Self-Test on a Nanobody Against the Repressor CopY

The target is CopY, a bacterial transcriptional repressor that controls copper-resistance genes; the sequence may be only one domain of it. The binder is a nanobody, a single antibody domain whose three loops, CDR1, CDR2 and CDR3, do most of the touching. Every structure and every outcome here is computed, not measured, so whether any of these designs really binds is unknown. Residues are numbered sequentially along each chain.

Target sequence: MKISRFALDSRGLARVLGELEARILEVVWTLGQATVKDVAAALGPEAHVKTVMTVMNRMVEKGVLHREARGRSFVYSAVLDRERFAQQVASRVLSGLLADFGKPTLAHFVQEIPPEQLAELERLIAERRRLQGGE

Starting binder sequence: QVQLQESGGGLVQAGGSLRLSCAASGNTSFIVIHGWYRQAPGKEREFVAGISERITTYADSVKGRFTISRDNAKNTVYLQMNSLKPEDTAVYYCAAQELFGPTRYWGQGTQVTVSS

Predicted starting complex, target first:
């Protein structure tokens, strides 16, 4: 299973966010900065501005979006770009599995790695130790 | 399980400068936003400045006078406060937020007092 399939095309986003949250985040990444009205317009006529506003403010509380006051309204931006968001989600999922199941999870993961990827894993472990050890 | 420790507060005359530091320890890998908040006596805690990988933001009352910055190597966030005014007197709190995690981690606060 690849992290990218777990991820973070628009259908992948719906697996880690609510469906509307995923659509909103895609719009905000595309626009860069957006008001609630900008996002609602981009989502189309079925998107109610009040619902979009409620969800976007919830996304701010989750650390997914950031907002800044501009006059009487807010302008929203994504806290992470697409690549960094994918990396954070993947890291958090893996860390949670290791924390909850520990050694059995790691042992199983190693046993299921195809042989060609096992060499790459060994290389990555060695590289990490070299950078952290400084020797 | 992130711990935040502020330092650098103190007494300073109006017009002066002060630099606050916030050292983060514990598992900081999932922190996506750092920030500074302040609370004056009898008032609610208010946002001062925030920093993420892509974005810095400031409350209107401090724009142009305060600068937030981060030293990733030291796992430390700074608030440079210039042109201080008596109304900046408050306890200043460092905050950190994980993606999807708890709302915020908070430090214990550091007192800043600006005399006229």
């Amino acid at each position: 299973m690849k992290i990218s399939r777990f991820a973070l095309d628009s259908r992948g986003l719906a697996r880690v966010l609510g469906e509307l949250e995923a659509r909103i985040l895609e719009v905000v990444w595309t626009l860069g900065q957006a008001t609630v009205k900008d996002v609602a317009a981009a989502l189309g006529p079925e998107a109610h501005v009040k619902t979009v506003m409620t969800v976007m403010n919830r996304m701010v509380e989750k650390g997914v979006l950031h907002r800044e006051a501009r006059g009487r309204s807010f302008v929203y931006s994504a806290v992470l770009d697409r690549e960094r968001f994918a990396q954070q989600v993947a890291s958090r999922v893996l860390s949670g599995l290791l924390a909850d199941f520990g050694k059995p999870t790691l042992a199983h993961f190693v046993q299921e790695i195809p042989p060609e990827q096992l060499a790459e894993l060994e290389r990555l472990i060695a590289e990490r130790r070299r950078l952290q050890g400084g020797e | 399980q992130v711990q935040l420790q502020e330092s650098g507060g103190g007494l300073v005359q109006a017009g002066g400068s002060l630099r606050l530091s916030c050292a983060a320890s514990g598992n900081t890998s999932f922190i996506v936003i750092h920030g500074w908040y302040r609370q004056a006596p009898g008032k609610e805690r208010e946002f001062v400045a925030g920093i993420s990988e892509r974005i810095t933001t400031y409350a209107d009352s401090v724009k142009g006078r305060f600068t937030i910055s981060r030293d990733n190597a030291k796992n430390t966030v700074y608030l440079q406060m210039n042109s201080l005014k008596p109304e900046d007197t408050a306890v200043y709190y460092c905050a950190a937020q994980e993606l999807f995690g708890p709302t915020r981690y908070w430090g214990q606060g550091t007192q800043v007092t600006v005399s006229s």

In the starting model, CDR1 lies along a target helix: Phe30 rests against Ser91, Arg92 and Ser95, while Val32 and Ile33 meet Val79. CDR2 faces the strands. There, binder Arg54 reaches the backbone of target Ala78, Glu53 pairs with Arg84, and Ile55 and Thr57 both meet His66. In CDR3, Leu99 and Phe100 fill a greasy patch around Val64 and Phe85, and Glu98 forms a salt bridge with Arg92. Each candidate below is compared with the template, meaning the best design so far. Try to answer each question before reading on.

Suppose someone swaps in proline in place of Ile55, in CDR2. Is that an upgrade for binding?

Prediction: No, a downgrade, so Ile55 stays. The isoleucine lies against target His66, and the proline hardly reaches it. Neighbouring Arg54 picks up contact with Ala78 and Val79, but that does not make up the difference. A likely reason is that proline's small, rigid ring offers less surface to the histidine.

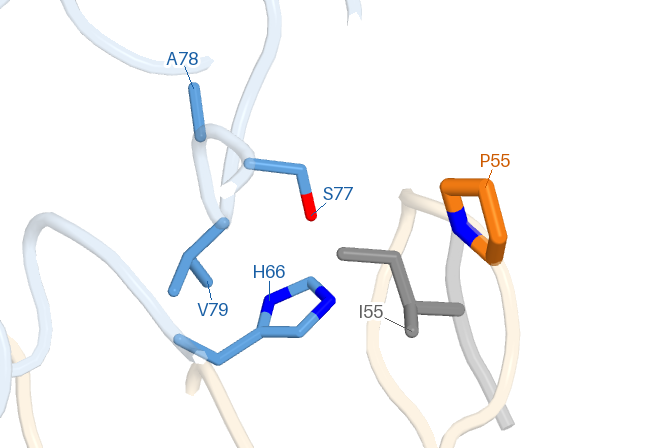
Proline in place of Ile55, drawn with target residues His66, Ser77, Ala78 and Val79; the old side chain is gray, the new one orange and the target blue. Here and below, any dashes link polar atoms that lie close in one sampled model; some don't hold up in repeat predictions, and the text doesn't count them.

Next, aspartate in place of Thr57, also in CDR2. Does it give the target a stronger partner than the template?

Prediction: Yes, a stronger partner, and Asp57 joins the template. Threonine already hydrogen-bonds to His66 and rests against it, and aspartate keeps both contacts. The gain probably comes from the negative charge, which can suit a histidine better than a neutral hydroxyl does. There is a cost, since target Glu68, also negative, is close by.

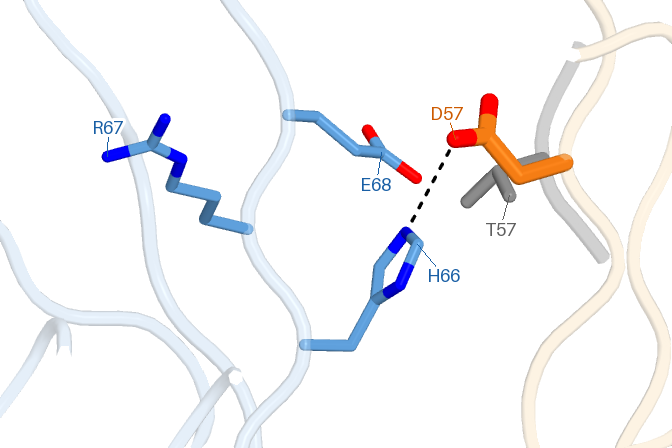
Aspartate in place of Thr57, with target residues His66, Arg67 and Glu68.

Now two CDR1 substitutions together: tyrosine in place of Phe30 and valine in place of Ile33. If these are the only differences from the template, does binding remain the same?

Prediction: No, it decreases, and the template is unchanged. Tyr30 still lies against Ser91 and Arg92 and even adds a hydrogen bond to Ser95, while Val33 still touches Val79. The listed contacts therefore do not explain the loss. Valine's smaller side chain may fill the space less well, but the pair is tested together and neither can be singled out.

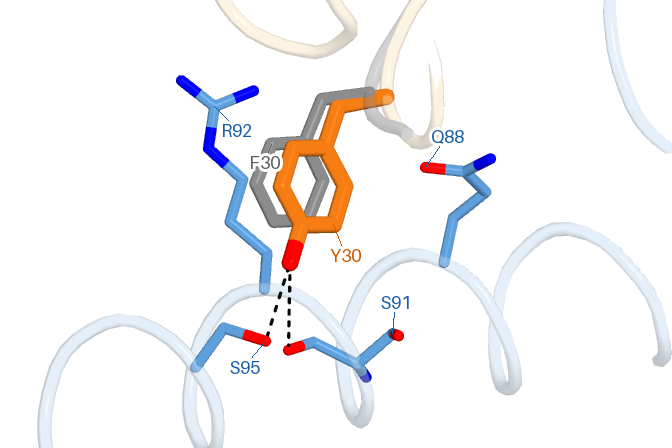
Tyrosine in place of Phe30, with target residues Gln88, Ser91, Arg92 and Ser95.

Suppose tryptophan goes in place of Gly101, in CDR3. Is that an upgrade?

Prediction: No, more of a wash, and Gly101 stays. The glycine only grazes target Glu61 and Lys62, and the tryptophan does no more. A large aromatic side chain presumably adds little when it finds no surface to rest on.

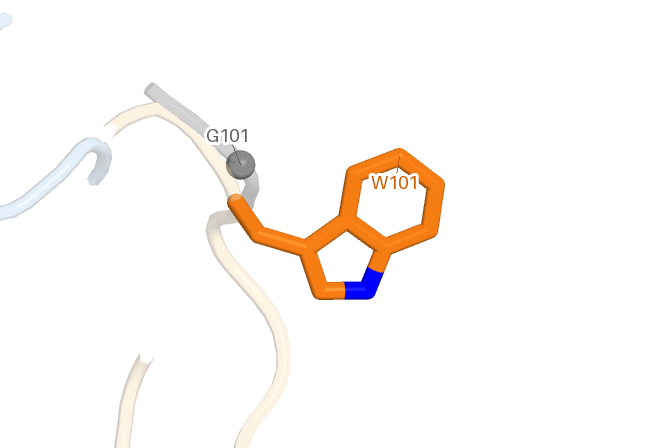
Tryptophan in place of Gly101; no target residue is close enough to be drawn.

Consider glutamine in place of Arg54, in CDR2. Is the result a stronger partner for the target than the template?

Prediction: No, a much weaker one, and Arg54 stays. The arginine side chain hydrogen-bonds to the backbone of Ala78 and lies along Leu80 and Asp81. With glutamine, the model no longer settles on a trustworthy placement, so there are no new contacts to read. Glutamine is shorter and uncharged, and it probably cannot replace arginine's reach and positive charge.

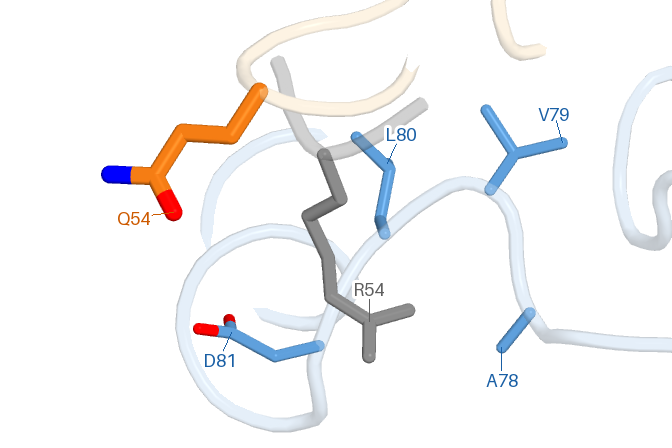
Glutamine in place of Arg54, laid onto the earlier design's pose, with target residues Ala78, Val79, Leu80 and Asp81.

Two substitutions come next: phenylalanine in place of Ser29, in CDR1, and threonine in place of Ser52, in CDR2. If nothing else differs from the template, does binding remain the same?

Prediction: Yes, it remains about the same, and both serines stay. Residue 29 keeps its backbone hydrogen bond to Gln88, and the new ring also touches Gln88 and Ser91. Thr52 now meets Val79, which Ser52 only brushed. The added contacts bring no predicted gain, and the model does not show why.

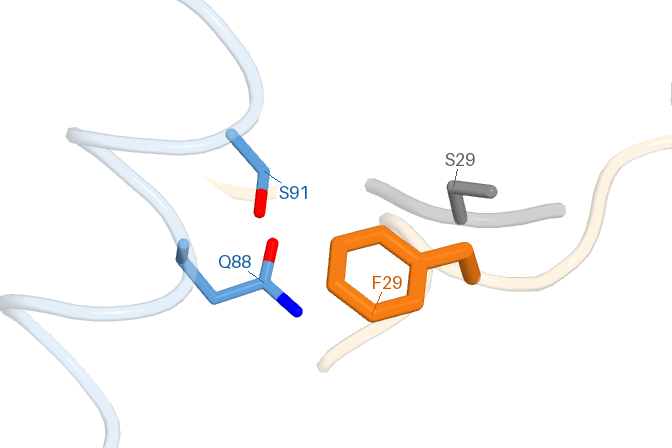
Phenylalanine in place of Ser29, with target residues Gln88 and Ser91.

Back to position 54, this time with aspartate in place of Arg54. Is that an upgrade for binding?

Prediction: No, a severe downgrade, and Arg54 stays again. As with glutamine, the model loses any dependable placement of the binder. Aspartate is shorter still and reverses the charge, next to a target residue, Asp81, that is itself negative. Both failures fit the idea that this spot needs a long, positive side chain.

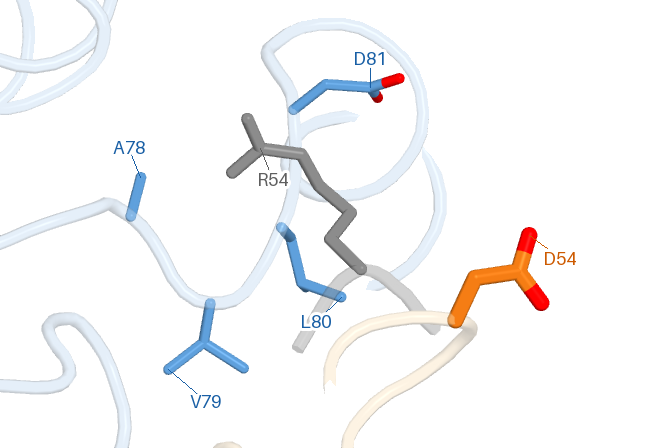
Aspartate in place of Arg54, laid onto the earlier design's pose, with target residues Ala78, Val79, Leu80 and Asp81.

Now threonine in place of Phe30, in CDR1, together with tryptophan in place of Glu98, in CDR3. Does this pair make a stronger partner than the template?

Prediction: No, a far weaker one, so both original residues stay. In the template, Phe30 rests against Ser91 and Arg92, and Glu98 forms a salt bridge with Arg92. The candidate has no reliable pose. Losing an aromatic ring and a negative charge beside the same arginine may both hurt, but this test cannot divide the blame.

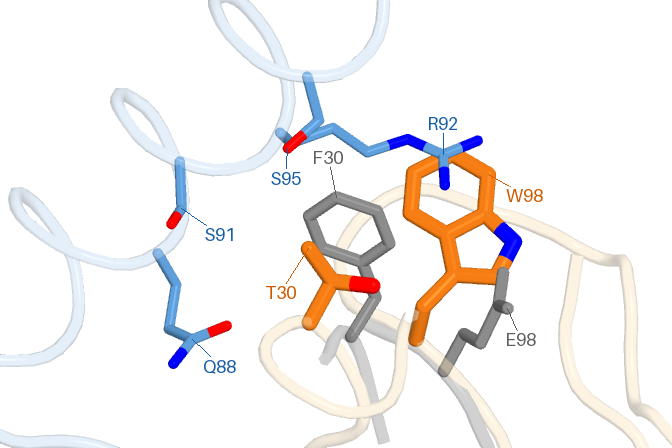
Threonine in place of Phe30 and tryptophan in place of Glu98, with target residues Gln88, Ser91, Arg92 and Ser95.

Take phenylalanine in place of Ile55, in CDR2. If it is the only difference from the template, does binding remain the same?

Prediction: No, it increases, and Phe55 joins Asp57 in the template. Isoleucine touches His66 alone, while phenylalanine covers both His66 and Ser77. Some contacts elsewhere fade: Val32 with Val79 and Gln88, and Arg54 with Asp81. The broader, flat ring probably suits the histidine's own ring well enough to outweigh them.

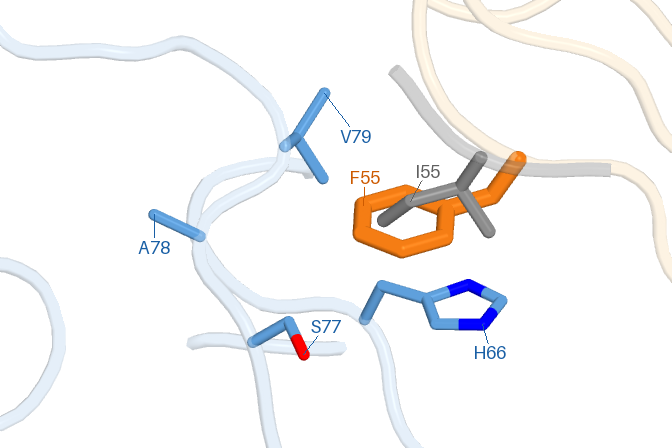
Phenylalanine in place of Ile55, with target residues His66, Ser77, Ala78 and Val79.

Two neighbours in CDR3 change at once: leucine in place of Phe100 and glutamate in place of Gly101. Is that an upgrade?

Prediction: Yes, an upgrade, and both enter the template. Phe100 gives up its contacts with Leu17, Val64, Phe85 and Val89, though Leu100 keeps the backbone-to-backbone hydrogen bond with Lys62. Gly101 loses a similar bond to Lys62, but Glu101 gains a salt bridge with Arg92. Leu99 also reaches Leu80. The new pairing of opposite charges may account for the gain, though the two substitutions are not tested apart.

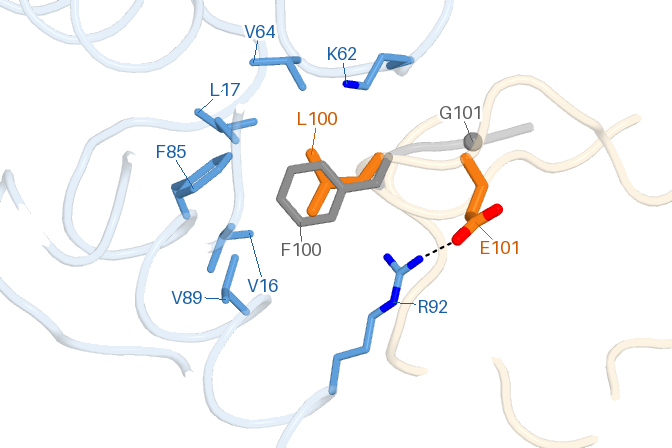
Leucine in place of Phe100 and glutamate in place of Gly101, with target residues Val16, Leu17, Lys62, Val64, Phe85, Val89 and Arg92.

Next door, glutamate in place of Pro102. Does it give the target a stronger partner than the template?

Prediction: No, an equivalent one, and Pro102 stays. The proline merely skims Glu61 and Lys62, while the glutamate lies against both. Any benefit of sitting by the positive lysine is perhaps offset by repulsion from Glu61, which carries the same charge as the newcomer.

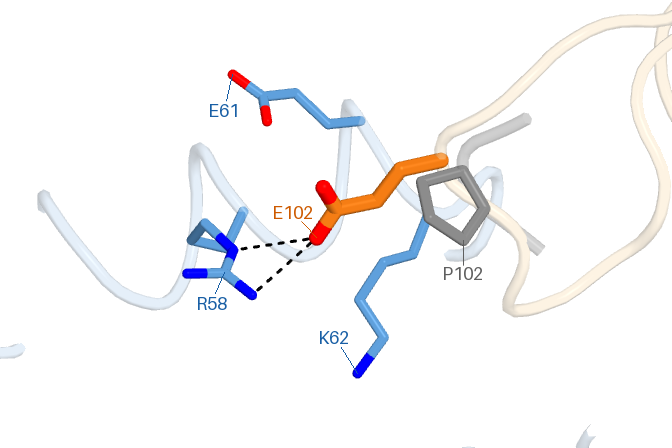
Glutamate in place of Pro102, with target residues Arg58, Glu61 and Lys62.

Phenylalanine in place of Ser29 returns, now alone and on the newer template. Does binding remain the same?

Prediction: Yes, it remains about the same, and Ser29 stays. The backbone hydrogen bond to Gln88 survives and the ring again touches Gln88 and Ser91. Leu100 gains contact with Arg92, while Phe30 loses Ser95. Gains and losses may simply balance.

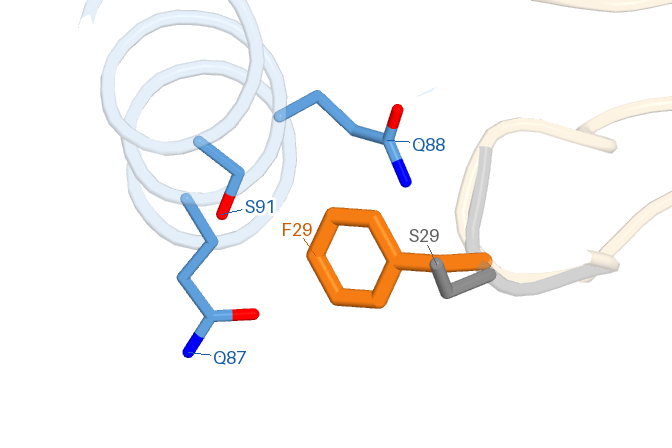
Phenylalanine in place of Ser29, with target residues Gln87, Gln88 and Ser91.

Suppose proline replaces Phe55, the residue now in the template. Is that an upgrade?

Prediction: No, a severe downgrade, and Phe55 stays. Proline still touches His66 but loses Ser77. The damage spreads to its neighbours: Arg54 drops its hydrogen bond to the backbone of Ala78, and Asp57 drops the one to His66. Glu53 gains contact with Leu80, which does not compensate. Proline's rigid ring probably disturbs the loop as well as shrinking the contact.

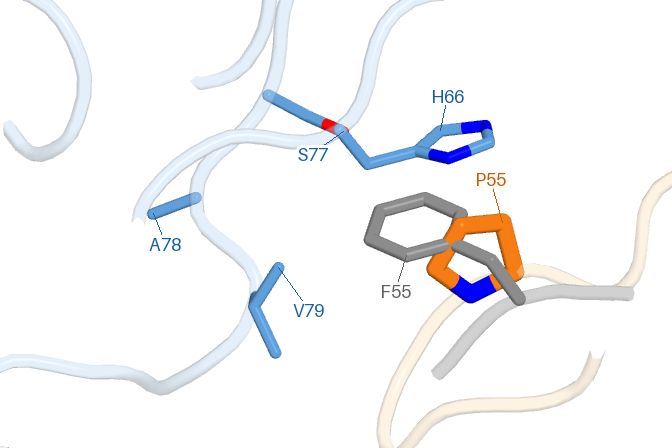
Proline in place of Phe55, with target residues His66, Ser77, Ala78 and Val79.

Consider serine in place of Thr103, late in CDR3. Is this a stronger partner for the target than the template?

Prediction: No, an equivalent one, and Thr103 stays. Neither side chain has a lasting contact with the target, and the two are chemically alike, so little change is expected. Phe30's contact with Ser95 disappears, without visible consequence.

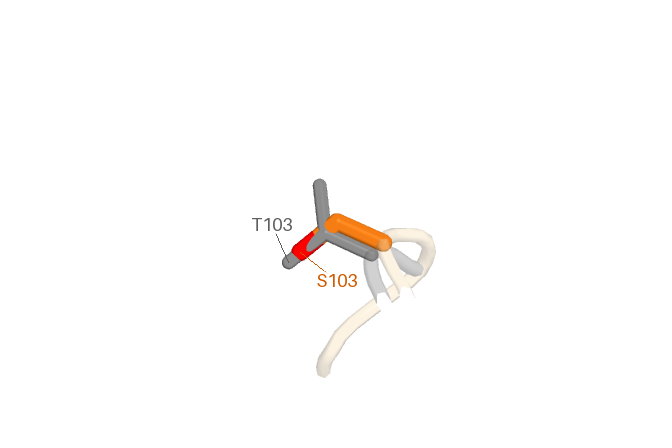
Serine in place of Thr103; no target residue is close enough to be drawn.

Now tyrosine in place of Val32, in CDR1. If that is the only difference from the template, does binding remain the same?

Prediction: No, it decreases sharply, and Val32 stays. The valine makes only light contact with Gly63, Val79, Leu80 and Gln88. The tyrosine presses on Leu80 alone, and although Ile33 now meets Gly63, the backbone hydrogen bond from Ser29 to Gln88 is lost. The larger side chain is probably too bulky here and shifts the loop.

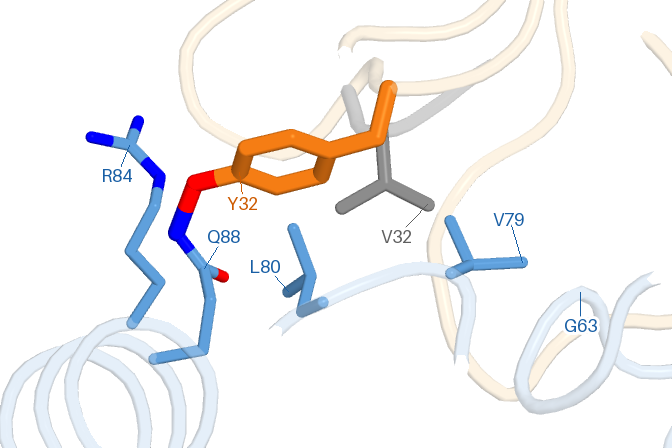
Tyrosine in place of Val32, with target residues Gly63, Val79, Leu80, Arg84 and Gln88.

Valine goes in at two places in CDR3, in place of Leu100 and in place of Glu101. Is the pair an upgrade?

Prediction: No, a downgrade, and Leu100 and Glu101 stay. Val100 touches Val16, Gln88, Val89 and Arg92, and several other contacts appear, including a hydrogen bond from Gln97 to the backbone of Lys62. Yet the salt bridge between Glu101 and Arg92 is gone, as are Leu100's backbone bond to Lys62 and Leu99's to Arg92. Greasy contact seems a poor exchange for these polar links, though the two valines are not separated.

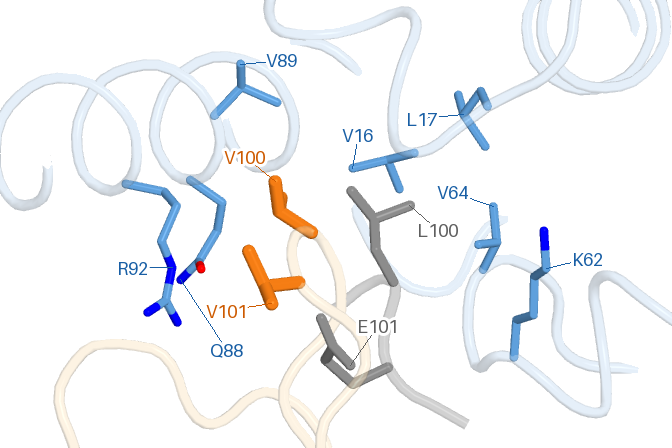
Valine in place of Leu100 and of Glu101, with target residues Val16, Leu17, Lys62, Val64, Gln88, Val89 and Arg92.

Phenylalanine in place of Ser29 comes again, with isoleucine in place of Thr56, in CDR2. Does the pair make a stronger partner than the template?

Prediction: No, an equivalent one, and the template keeps Ser29 and Thr56. Phe29 makes its usual contacts with Gln88 and Ser91. Residue 56 has no steady contact before or after, which probably explains why a greasier side chain matters little there. Leu100 gains Val16 as Phe30 loses Ser95.

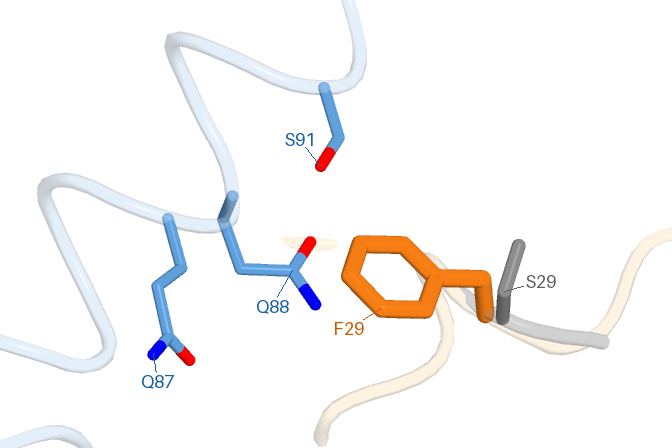
Phenylalanine in place of Ser29, with target residues Gln87, Gln88 and Ser91.

Last, phenylalanine in place of Ser29 with glutamate in place of Pro102. Does binding remain the same?

Prediction: Yes, it remains about the same, and neither is kept. Phe29 touches Gln88 and Ser91, Glu102 lies against Glu61 and Lys62, and Phe30 again loses Ser95. Each substitution is also neutral alone, so the pair shows no sign of cooperation.

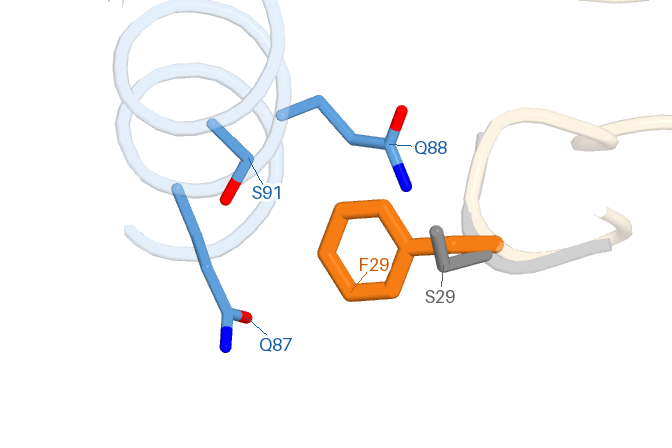
Phenylalanine in place of Ser29, with target residues Gln87, Gln88 and Ser91.

The best design is therefore the template that carries Phe55, Asp57, Leu100 and Glu101. It is predicted to be far better than the starting design, and the model of its interface is moderately confident.

Final binder sequence: QVQLQESGGGLVQAGGSLRLSCAASGNTSFIVIHGWYRQAPGKEREFVAGISERFTDYADSVKGRFTISRDNAKNTVYLQMNSLKPEDTAVYYCAAQELLEPTRYWGQGTQVTVSS

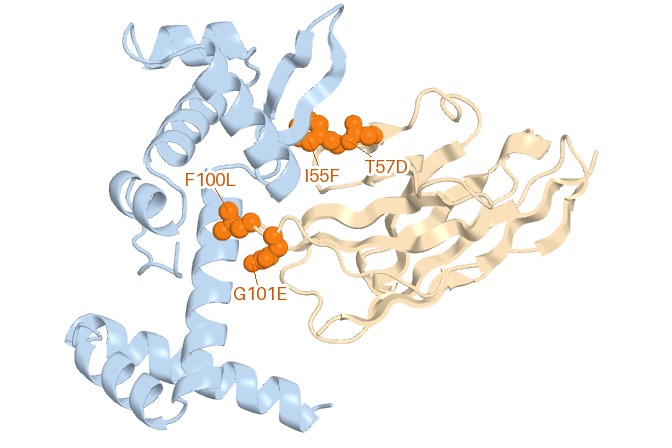
The whole final complex, with the target in pale blue, the binder in pale orange and the side chains that differ from the start as orange spheres.

What does this target want from a binder? The predictions favor a CDR2 that grips the strands. Position 54 calls for a long, positive side chain: arginine reaches the backbone of Ala78, and both glutamine and aspartate fail badly. Position 55 favors a broad aromatic ring against His66 and Ser77; phenylalanine beats isoleucine, and proline is worse than either. Position 57 favors an acid that hydrogen-bonds to His66.

In CDR1, position 32 favors a compact side chain such as valine, and tyrosine there is best avoided. Phenylalanine at 30 looks worth keeping beside Ser91 and Arg92, but both of its replacements were tested alongside another substitution, so that lesson is tentative. Position 29 tolerates a large ring without rewarding it.

In CDR3, the predictions favor leucine at 100 with glutamate at 101, where the acid can pair with Arg92. Because those two always changed together, their separate shares are unknown. Tryptophan at 101, tried beside the original Phe100, made no difference. Positions 102 and 103 accepted the changes tried without clear effect, as did 56 in its one paired test.

The broader lesson is that extra contacts alone do not forecast a better result. The predictions favor matching charge and shape to Arg92, His66 and the backbone of Ala78, and keeping proline out of position 55.